# A helical minibinder against a Marinimicrobia methyltransferase

## The covered surface

The binder covers a patch of helices and loops on a SAM-dependent methyltransferase from a Marinimicrobia bacterium. On one side of the patch, a helix displays a phenylalanine among threonines, lysines and a glutamine. On the other, a loop offers charged side chains and exposed backbone. The binder is a 68-residue miniprotein with two helices joined by a short loop.

Target sequence: MTDKSLEVDNSLFWDNKYKKNEFSWDIGKPTPFFVNWSKSIKNKNSKNILIPGCGISSDVIFLAKSGFNVFACDFSDTAIKTLYFCNKQNNTDIKLIHQDFFNLNNQYNSFFDYILEYTFYCAINPSKRLLYVKNCNKLLKDSGMVIGIMLPIGDNTVASNPPFEVTLNELEDNFCSFFELEKLYPNNLSIQKRKGIEYIAEYKKINHNA

Starting binder sequence: RERERERIMEELFEIFAVLSKARFKLQDKYYDNPDEMTPEERKEYMALKAAWHKIVMAMIELDDEMKQ

A model of the two together, with the target as the first chain:
Amino acid sequence: MTDKSLEVDNSLFWDNKYKKNEFSWDIGKPTPFFVNWSKSIKNKNSKNILIPGCGISSDVIFLAKSGFNVFACDFSDTAIKTLYFCNKQNNTDIKLIHQDFFNLNNQYNSFFDYILEYTFYCAINPSKRLLYVKNCNKLLKDSGMVIGIMLPIGDNTVASNPPFEVTLNELEDNFCSFFELEKLYPNNLSIQKRKGIEYIAEYKKINHNA
Amino acid sequence: RERERERIMEELFEIFAVLSKARFKLQDKYYDNPDEMTPEERKEYMALKAAWHKIVMAMIELDDEMKQ
């Protein structure tokens, strides 16, 4: 297995982006698909949601106000501190996890009902994508799900910087041993700038009783 | 003085809240309907985003100093 280090693996790379007001990946509002998805979930106050690589996403505040137990994970100091102030402003009780998603404390093993993915899978080092999937499986409860907006799919732009290309074949290869694919379809709630390159993928944890 | 720093933090929070609210009014156009955004609205949104960011950085810096 080839393990190539990239700048995206370093928390200072991302922290510098926030310090320089350079976070174009953030859509500045709750993600329309997650707003719609949240309406279908009953007993929200009993559901633990992890948002990995959350940045300064408005989704964490929205989901907390909707009644979920929200856990926002990012290793950028600036992102987490920004969310701290958003938490106070909104009188929400979002749990801020200032840790590397790949090294979360084992207290979170089998803990989450949902992991909501948007703009993180395409931002991590592609060589860590299988590890991302394994880690999601570890962190979810037995009936837990990854609810993902996967991008950029069908974008012919090959970049040396994030977002890194995502293909439907690669998603199948990485997820199939750890998750059962329940839904896969183009996102019809994409913001205008991202129309045509986003897919909704809903994955249910496969439990291995070996 | 710690009390003075706490009062300044409260004032920064008030500015943060005002900027956040003003930014939200233009946010939908900027991300979803940029063609509907006038040059003046785009300029205003970018200025609000920059101001919001500066307030956040100031709040982080002051909070770090208060914890020392």

All structures here are computed rather than measured, as is every verdict on whether a swap helps, harms or preserves binding. Each candidate is made from the running best and compared with it.

## The binder's loop and its flanks

The first candidate carries Y31I, in the binder's loop, where the tyrosine hydrogen-bonds to the backbone of target D26 and rests against I27 and G28. With Y31I in place, the target is predicted to be engaged better than by the starting design, and the swap is kept. The binder shifts, and the isoleucine lies against target P30 and F62. Elsewhere, binder S20 meets target Q89, binder Y30 meets target K29, and binder K49 forms a salt bridge with target D26. A branched hydrocarbon plausibly suits the nonpolar proline and phenylalanine, although the new pose as a whole may contribute.

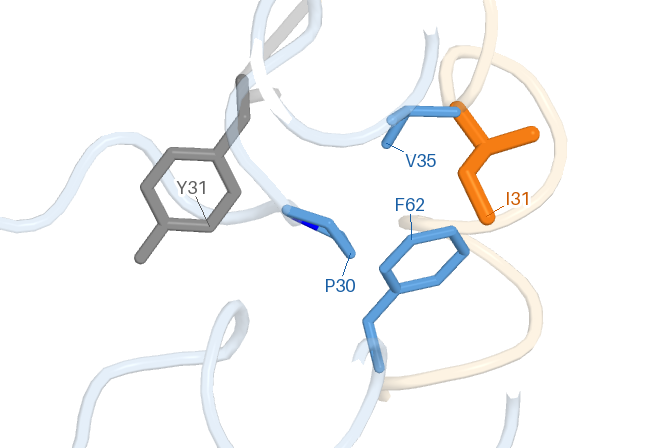
Y31I near target P30, V35 and F62, with the old binder laid onto the new pose, the old side chain gray, the new one orange and target residues blue. Each close-up shows one of several predicted models, with close polar atoms joined by dashes; the text goes by what most predictions agree on, which may be fewer bonds.

The next candidate combines F24D in the first helix with K49E in the second. Binder F24 only grazes target K65, while K49 lies against target F23 and pairs with D26. From what the model says, the pair likely enhances binding, and both swaps are carried forward. D24 forms a salt bridge with target K65, whereas E49 sits near the like charge of target D26. Binder Y45 gains a hydrogen bond to the backbone of target G28 and binder W52 reaches target C86, although binder H53 loses its bond to the backbone of target K19. The new salt bridge may outweigh the repulsion, but neither swap can be credited alone.

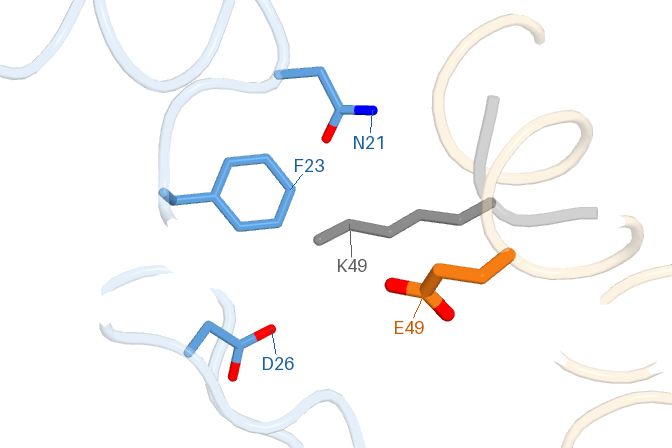
K49E with target N21, F23 and D26.

The binder is next changed by S20A, which removes the hydroxyl from a first-helix serine resting on target Q89. What follows for predicted binding is impairment, so the serine stays. Alanine scarcely reaches Q89, binder D24 loses its salt bridge to target K65, and binder W52 parts from target C86. The small polar side chain may help seat this helix against the target.

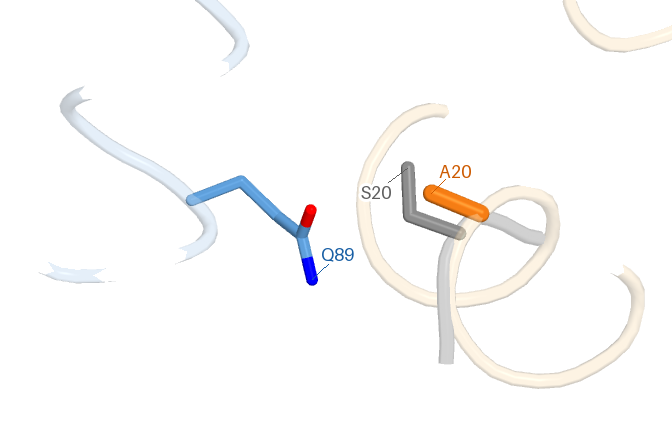
S20A beside target Q89.

Q27R replaces a glutamine near the end of the first helix that hydrogen-bonds to the backbone of target G28 and leans on P30. Relative to the running best, the swap makes the modelled interaction weaker, and it is dropped. The arginine lies along target K29 without either former contact, and the salt bridge from binder D24 disappears. Glutamine's amide probably fits the exposed backbone better than a longer, positive side chain placed beside a lysine.

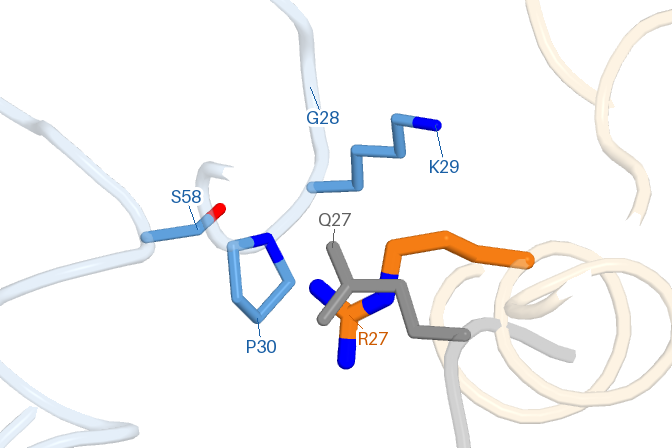
Q27R among target G28, K29, P30 and S58.

Target G28 is also approached from the binder's second helix, where Y45 touches it and hydrogen-bonds to its backbone. With Y45Q in place, the target is expected to be engaged about as well as by the running best, which keeps its tyrosine. The glutamine only brushes target G28 and K29, and binder E49 is no longer close to target D26. Either the tyrosine's bond is worth little, or reduced repulsion offsets its loss.

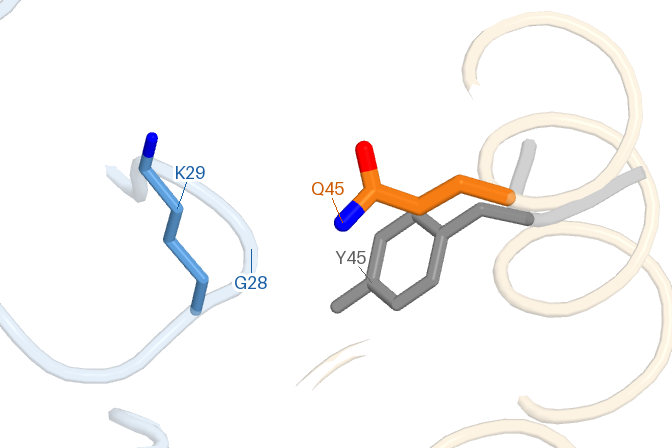
Y45Q beside target G28 and K29.

## Nonpolar side chains of the first helix and loop

F16M alters a first-helix phenylalanine that nestles against target F85, C86 and Q89. According to the model, the swap likely diminishes binding, and it is not kept. Methionine reaches the same residues, but binder D24 loses its salt bridge and binder I31 leaves target P30. Binder S20 trades its packing against target Q89 for a hydrogen bond. A rigid aromatic ring beside target F85 may position the helix better than a flexible chain does.

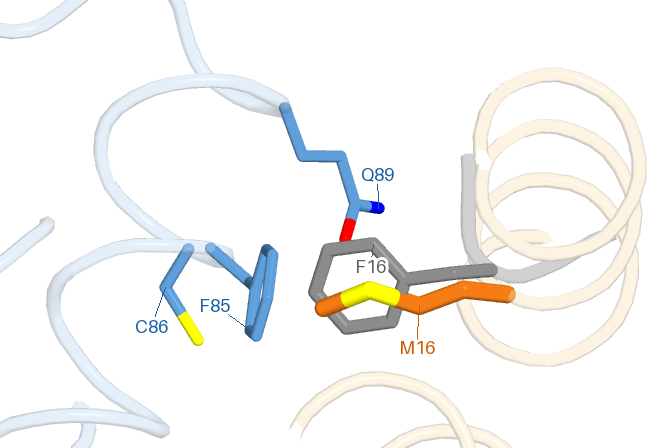
F16M with target F85, C86 and Q89.

The binder's loop is then changed by I31P, at an isoleucine that in the running best contacts target P30, V35 and F62. The computed consequence is impaired binding, and isoleucine remains. The proline variant makes a backbone hydrogen bond to target K29 but leaves the nonpolar patch. Salt bridges from binder D24 to target K65 and from binder D32 to target K39 are lost, and new hydrogen bonds to target N21 apparently do not compensate. Proline's short reach and constrained backbone probably keep the loop off the patch.

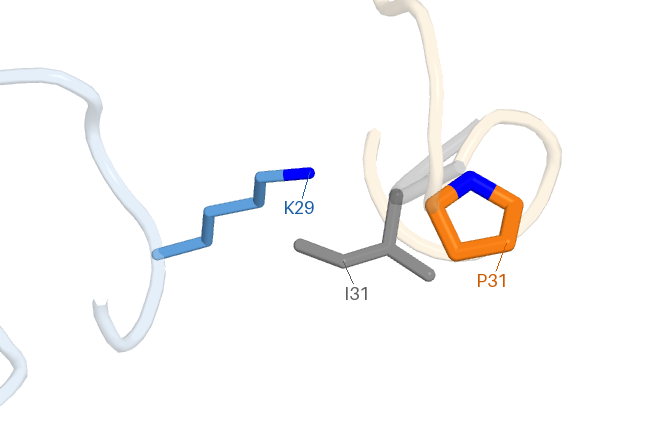
I31P near target K29, with the old binder laid onto the new pose.

A17I enlarges a first-helix alanine that makes only glancing contact with target Q89. Relative to the running best, the swap makes the predicted interaction weaker, so alanine is retained. The isoleucine does settle against Q89, but the binder's D24 salt bridge and the contact between binder I31 and target P30 both vanish. The added bulk may nudge the helix, gaining a local contact at the expense of more distant ones.

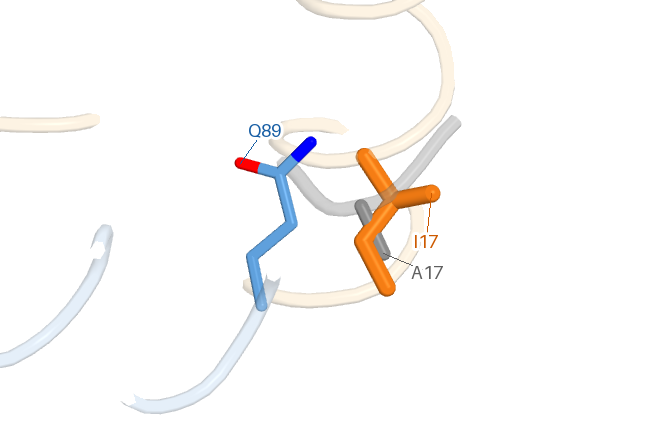
A17I beside target Q89.

## The second helix and its surroundings

I60V shortens a second-helix isoleucine that lies against target T78, K81 and F85. With I60V in place, the target is predicted to be engaged better than by the running best, and this candidate takes its place. Valine keeps T78 and K81 but gives up F85. Binder D63 gains a salt bridge with target K81, and binder H53 gains a hydrogen bond to target N21. The smaller side chain may let the helix settle so that these polar partners can meet.

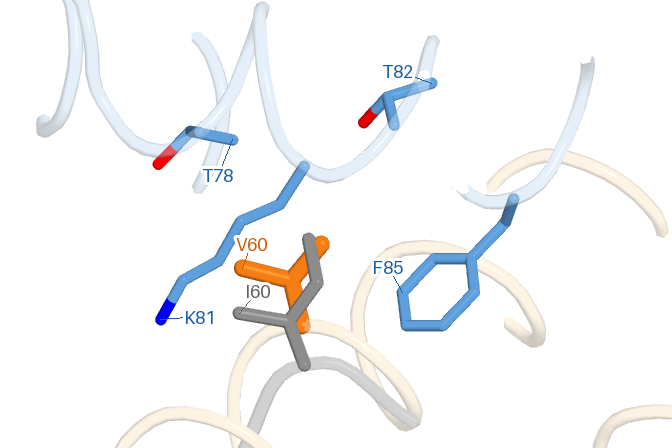
I60V among target T78, K81, T82 and F85.

E49R reverses the charge of the binder glutamate that sits near target D26. From what the model says, it likely has no appreciable effect on binding, and glutamate stays. The arginine forms a salt bridge with D26, hydrogen-bonds to its backbone and rests on target G28. These favorable-looking contacts do not explain the result, though exposed ion pairs often barely repay the cost of shedding water and ordering a long side chain.

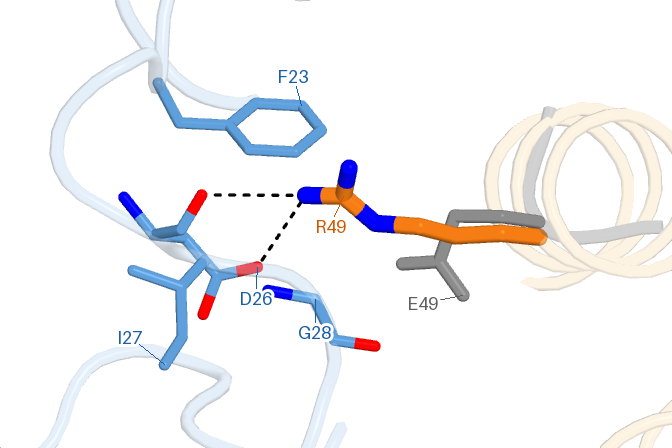
E49R with target F23, D26, I27 and G28.

The binder is changed by E40A, early in the second helix, where the glutamate has no lasting contact with the target. No net effect on binding follows in the model, and the swap is not adopted. Alanine finds no partner either, as expected of a position outside the interface.

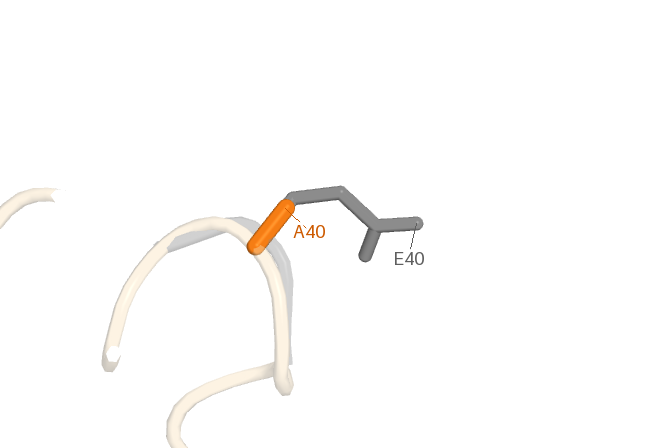
E40A, with no target residue close enough to be drawn.

R42E reverses the charge of a nearby binder arginine that also lacks a steady partner on the target. Relative to the running best, it makes the computed interaction neither stronger nor weaker, and arginine is kept. The glutamate just reaches target K29, while binder Y45 comes to rest on target G28 and K29. Any attraction to the lysine is presumably too peripheral to matter.

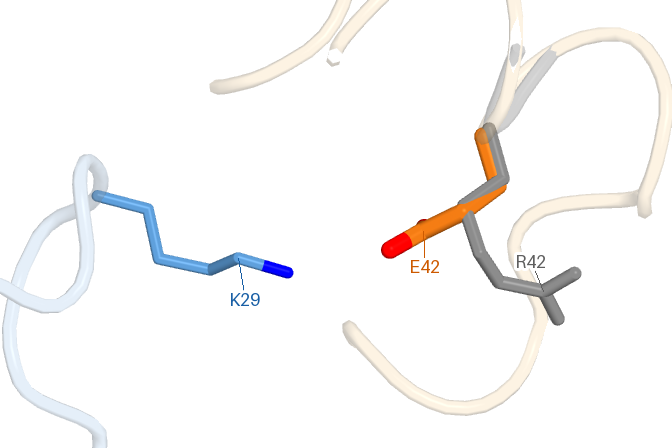
R42E near target K29.

V56L lengthens a second-helix valine that sits on target T82. With leucine in place, the target is predicted to be engaged worse than by the running best, which retains valine. The leucine touches target F85 as well as T82, and nothing is lost elsewhere, so the contacts alone do not account for the outcome. Crowding near F85 is one possibility, consistent with the preference for the smaller residue at binder position 60.

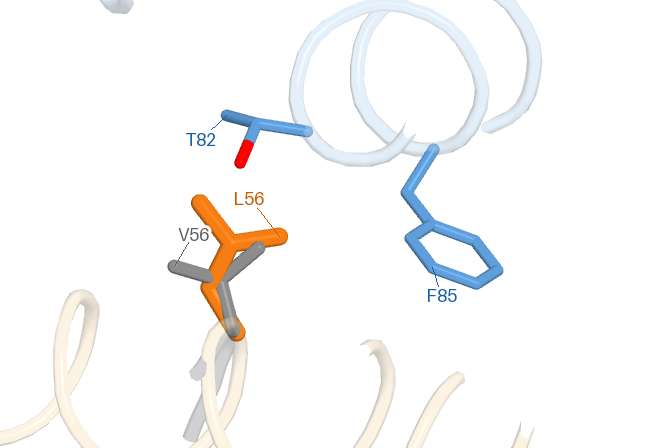
V56L with target T82 and F85.

R42E and E49R are then combined, replacing the binder arginine with no steady target contact and the glutamate near target D26. The model suggests that the pair likely leaves binding unchanged, and it is not carried forward. R49 again bonds to target D26 and lies on G28, and E42 skims target K29. Binder Y45 meets K29 too, while binder K67 approaches the like charge of target K81. Swaps that are neutral separately thus show no joint benefit.

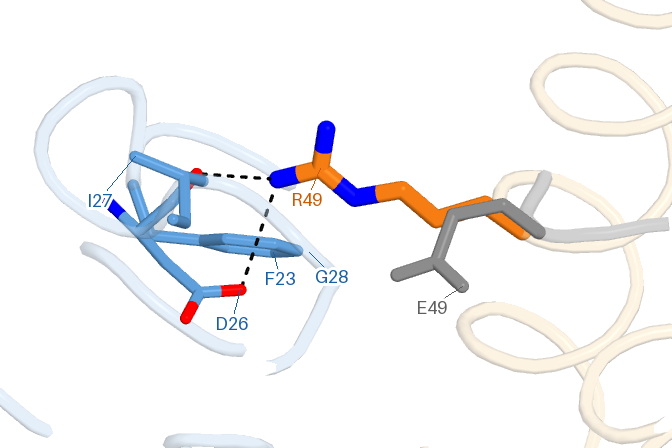
E49R in the combined candidate, with target F23, D26, I27 and G28.

The binder is changed in both helices by A17S and Y45F. Its alanine lightly contacts target Q89, and its tyrosine hydrogen-bonds to the backbone of target G28. What follows for predicted binding is no net change, and the running best stands. Serine stays at the fringe of Q89, and phenylalanine, lacking the hydroxyl, merely grazes G28. Unless the swaps offset each other, position 17 accepts another small residue and the tyrosine's bond is dispensable, as Y45Q also suggests.

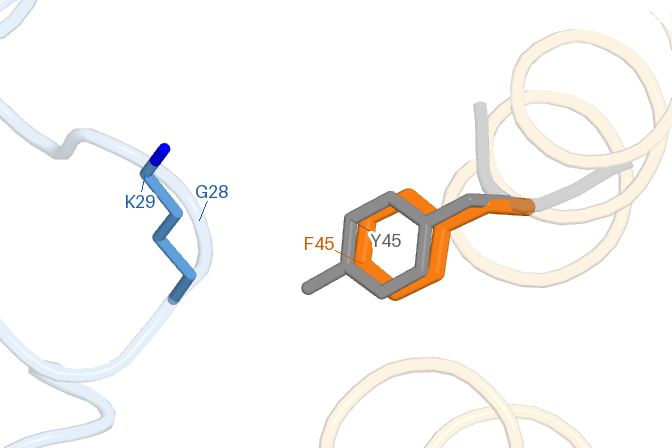
Y45F beside target G28 and K29.

## The interface as a whole

The best design overall carries F24D, Y31I, K49E and I60V. It is predicted to bind far better than the starting design, and its interface is modelled with confidence.

Final binder sequence: RERERERIMEELFEIFAVLSKARDKLQDKYIDNPDEMTPEERKEYMALEAAWHKIVMAMVELDDEMKQ

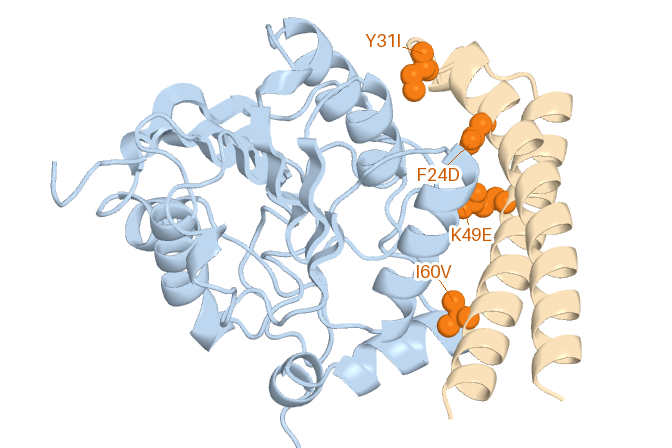
The whole final complex, with the target pale blue, the binder pale orange and the side chains that differ from the start as orange spheres.

Against the target helix bearing T82, F85 and Q89, the predictions favor nonpolar side chains of well-matched size: phenylalanine over methionine at binder position 16, and valine over the larger residues tried at 56 and 60. Beside target Q89, they favor a small residue at 17 and serine at 20. Binder M9, F13, W52, M57 and M59 complete this face, with H53 bonding to target N21 and D63 and D64 pairing with target K81, although none of these is varied.

Toward the binder's loop, the predictions favor isoleucine at 31 for the patch of target P30, V35 and F62, and glutamine at 27 for the backbone of target G28. Aspartate at 24, facing target K65, appears worth keeping: it is never tested alone, but its salt bridge is absent from most candidates predicted to bind worse. Binder positions 40, 42, 45 and 49 seem tolerant of the swaps tried. The changes to avoid, on these predictions, are proline at 31, arginine at 27, loss of the ring at 16 or the hydroxyl at 20, and extra bulk at 17, 56 or 60, even where that bulk adds a contact.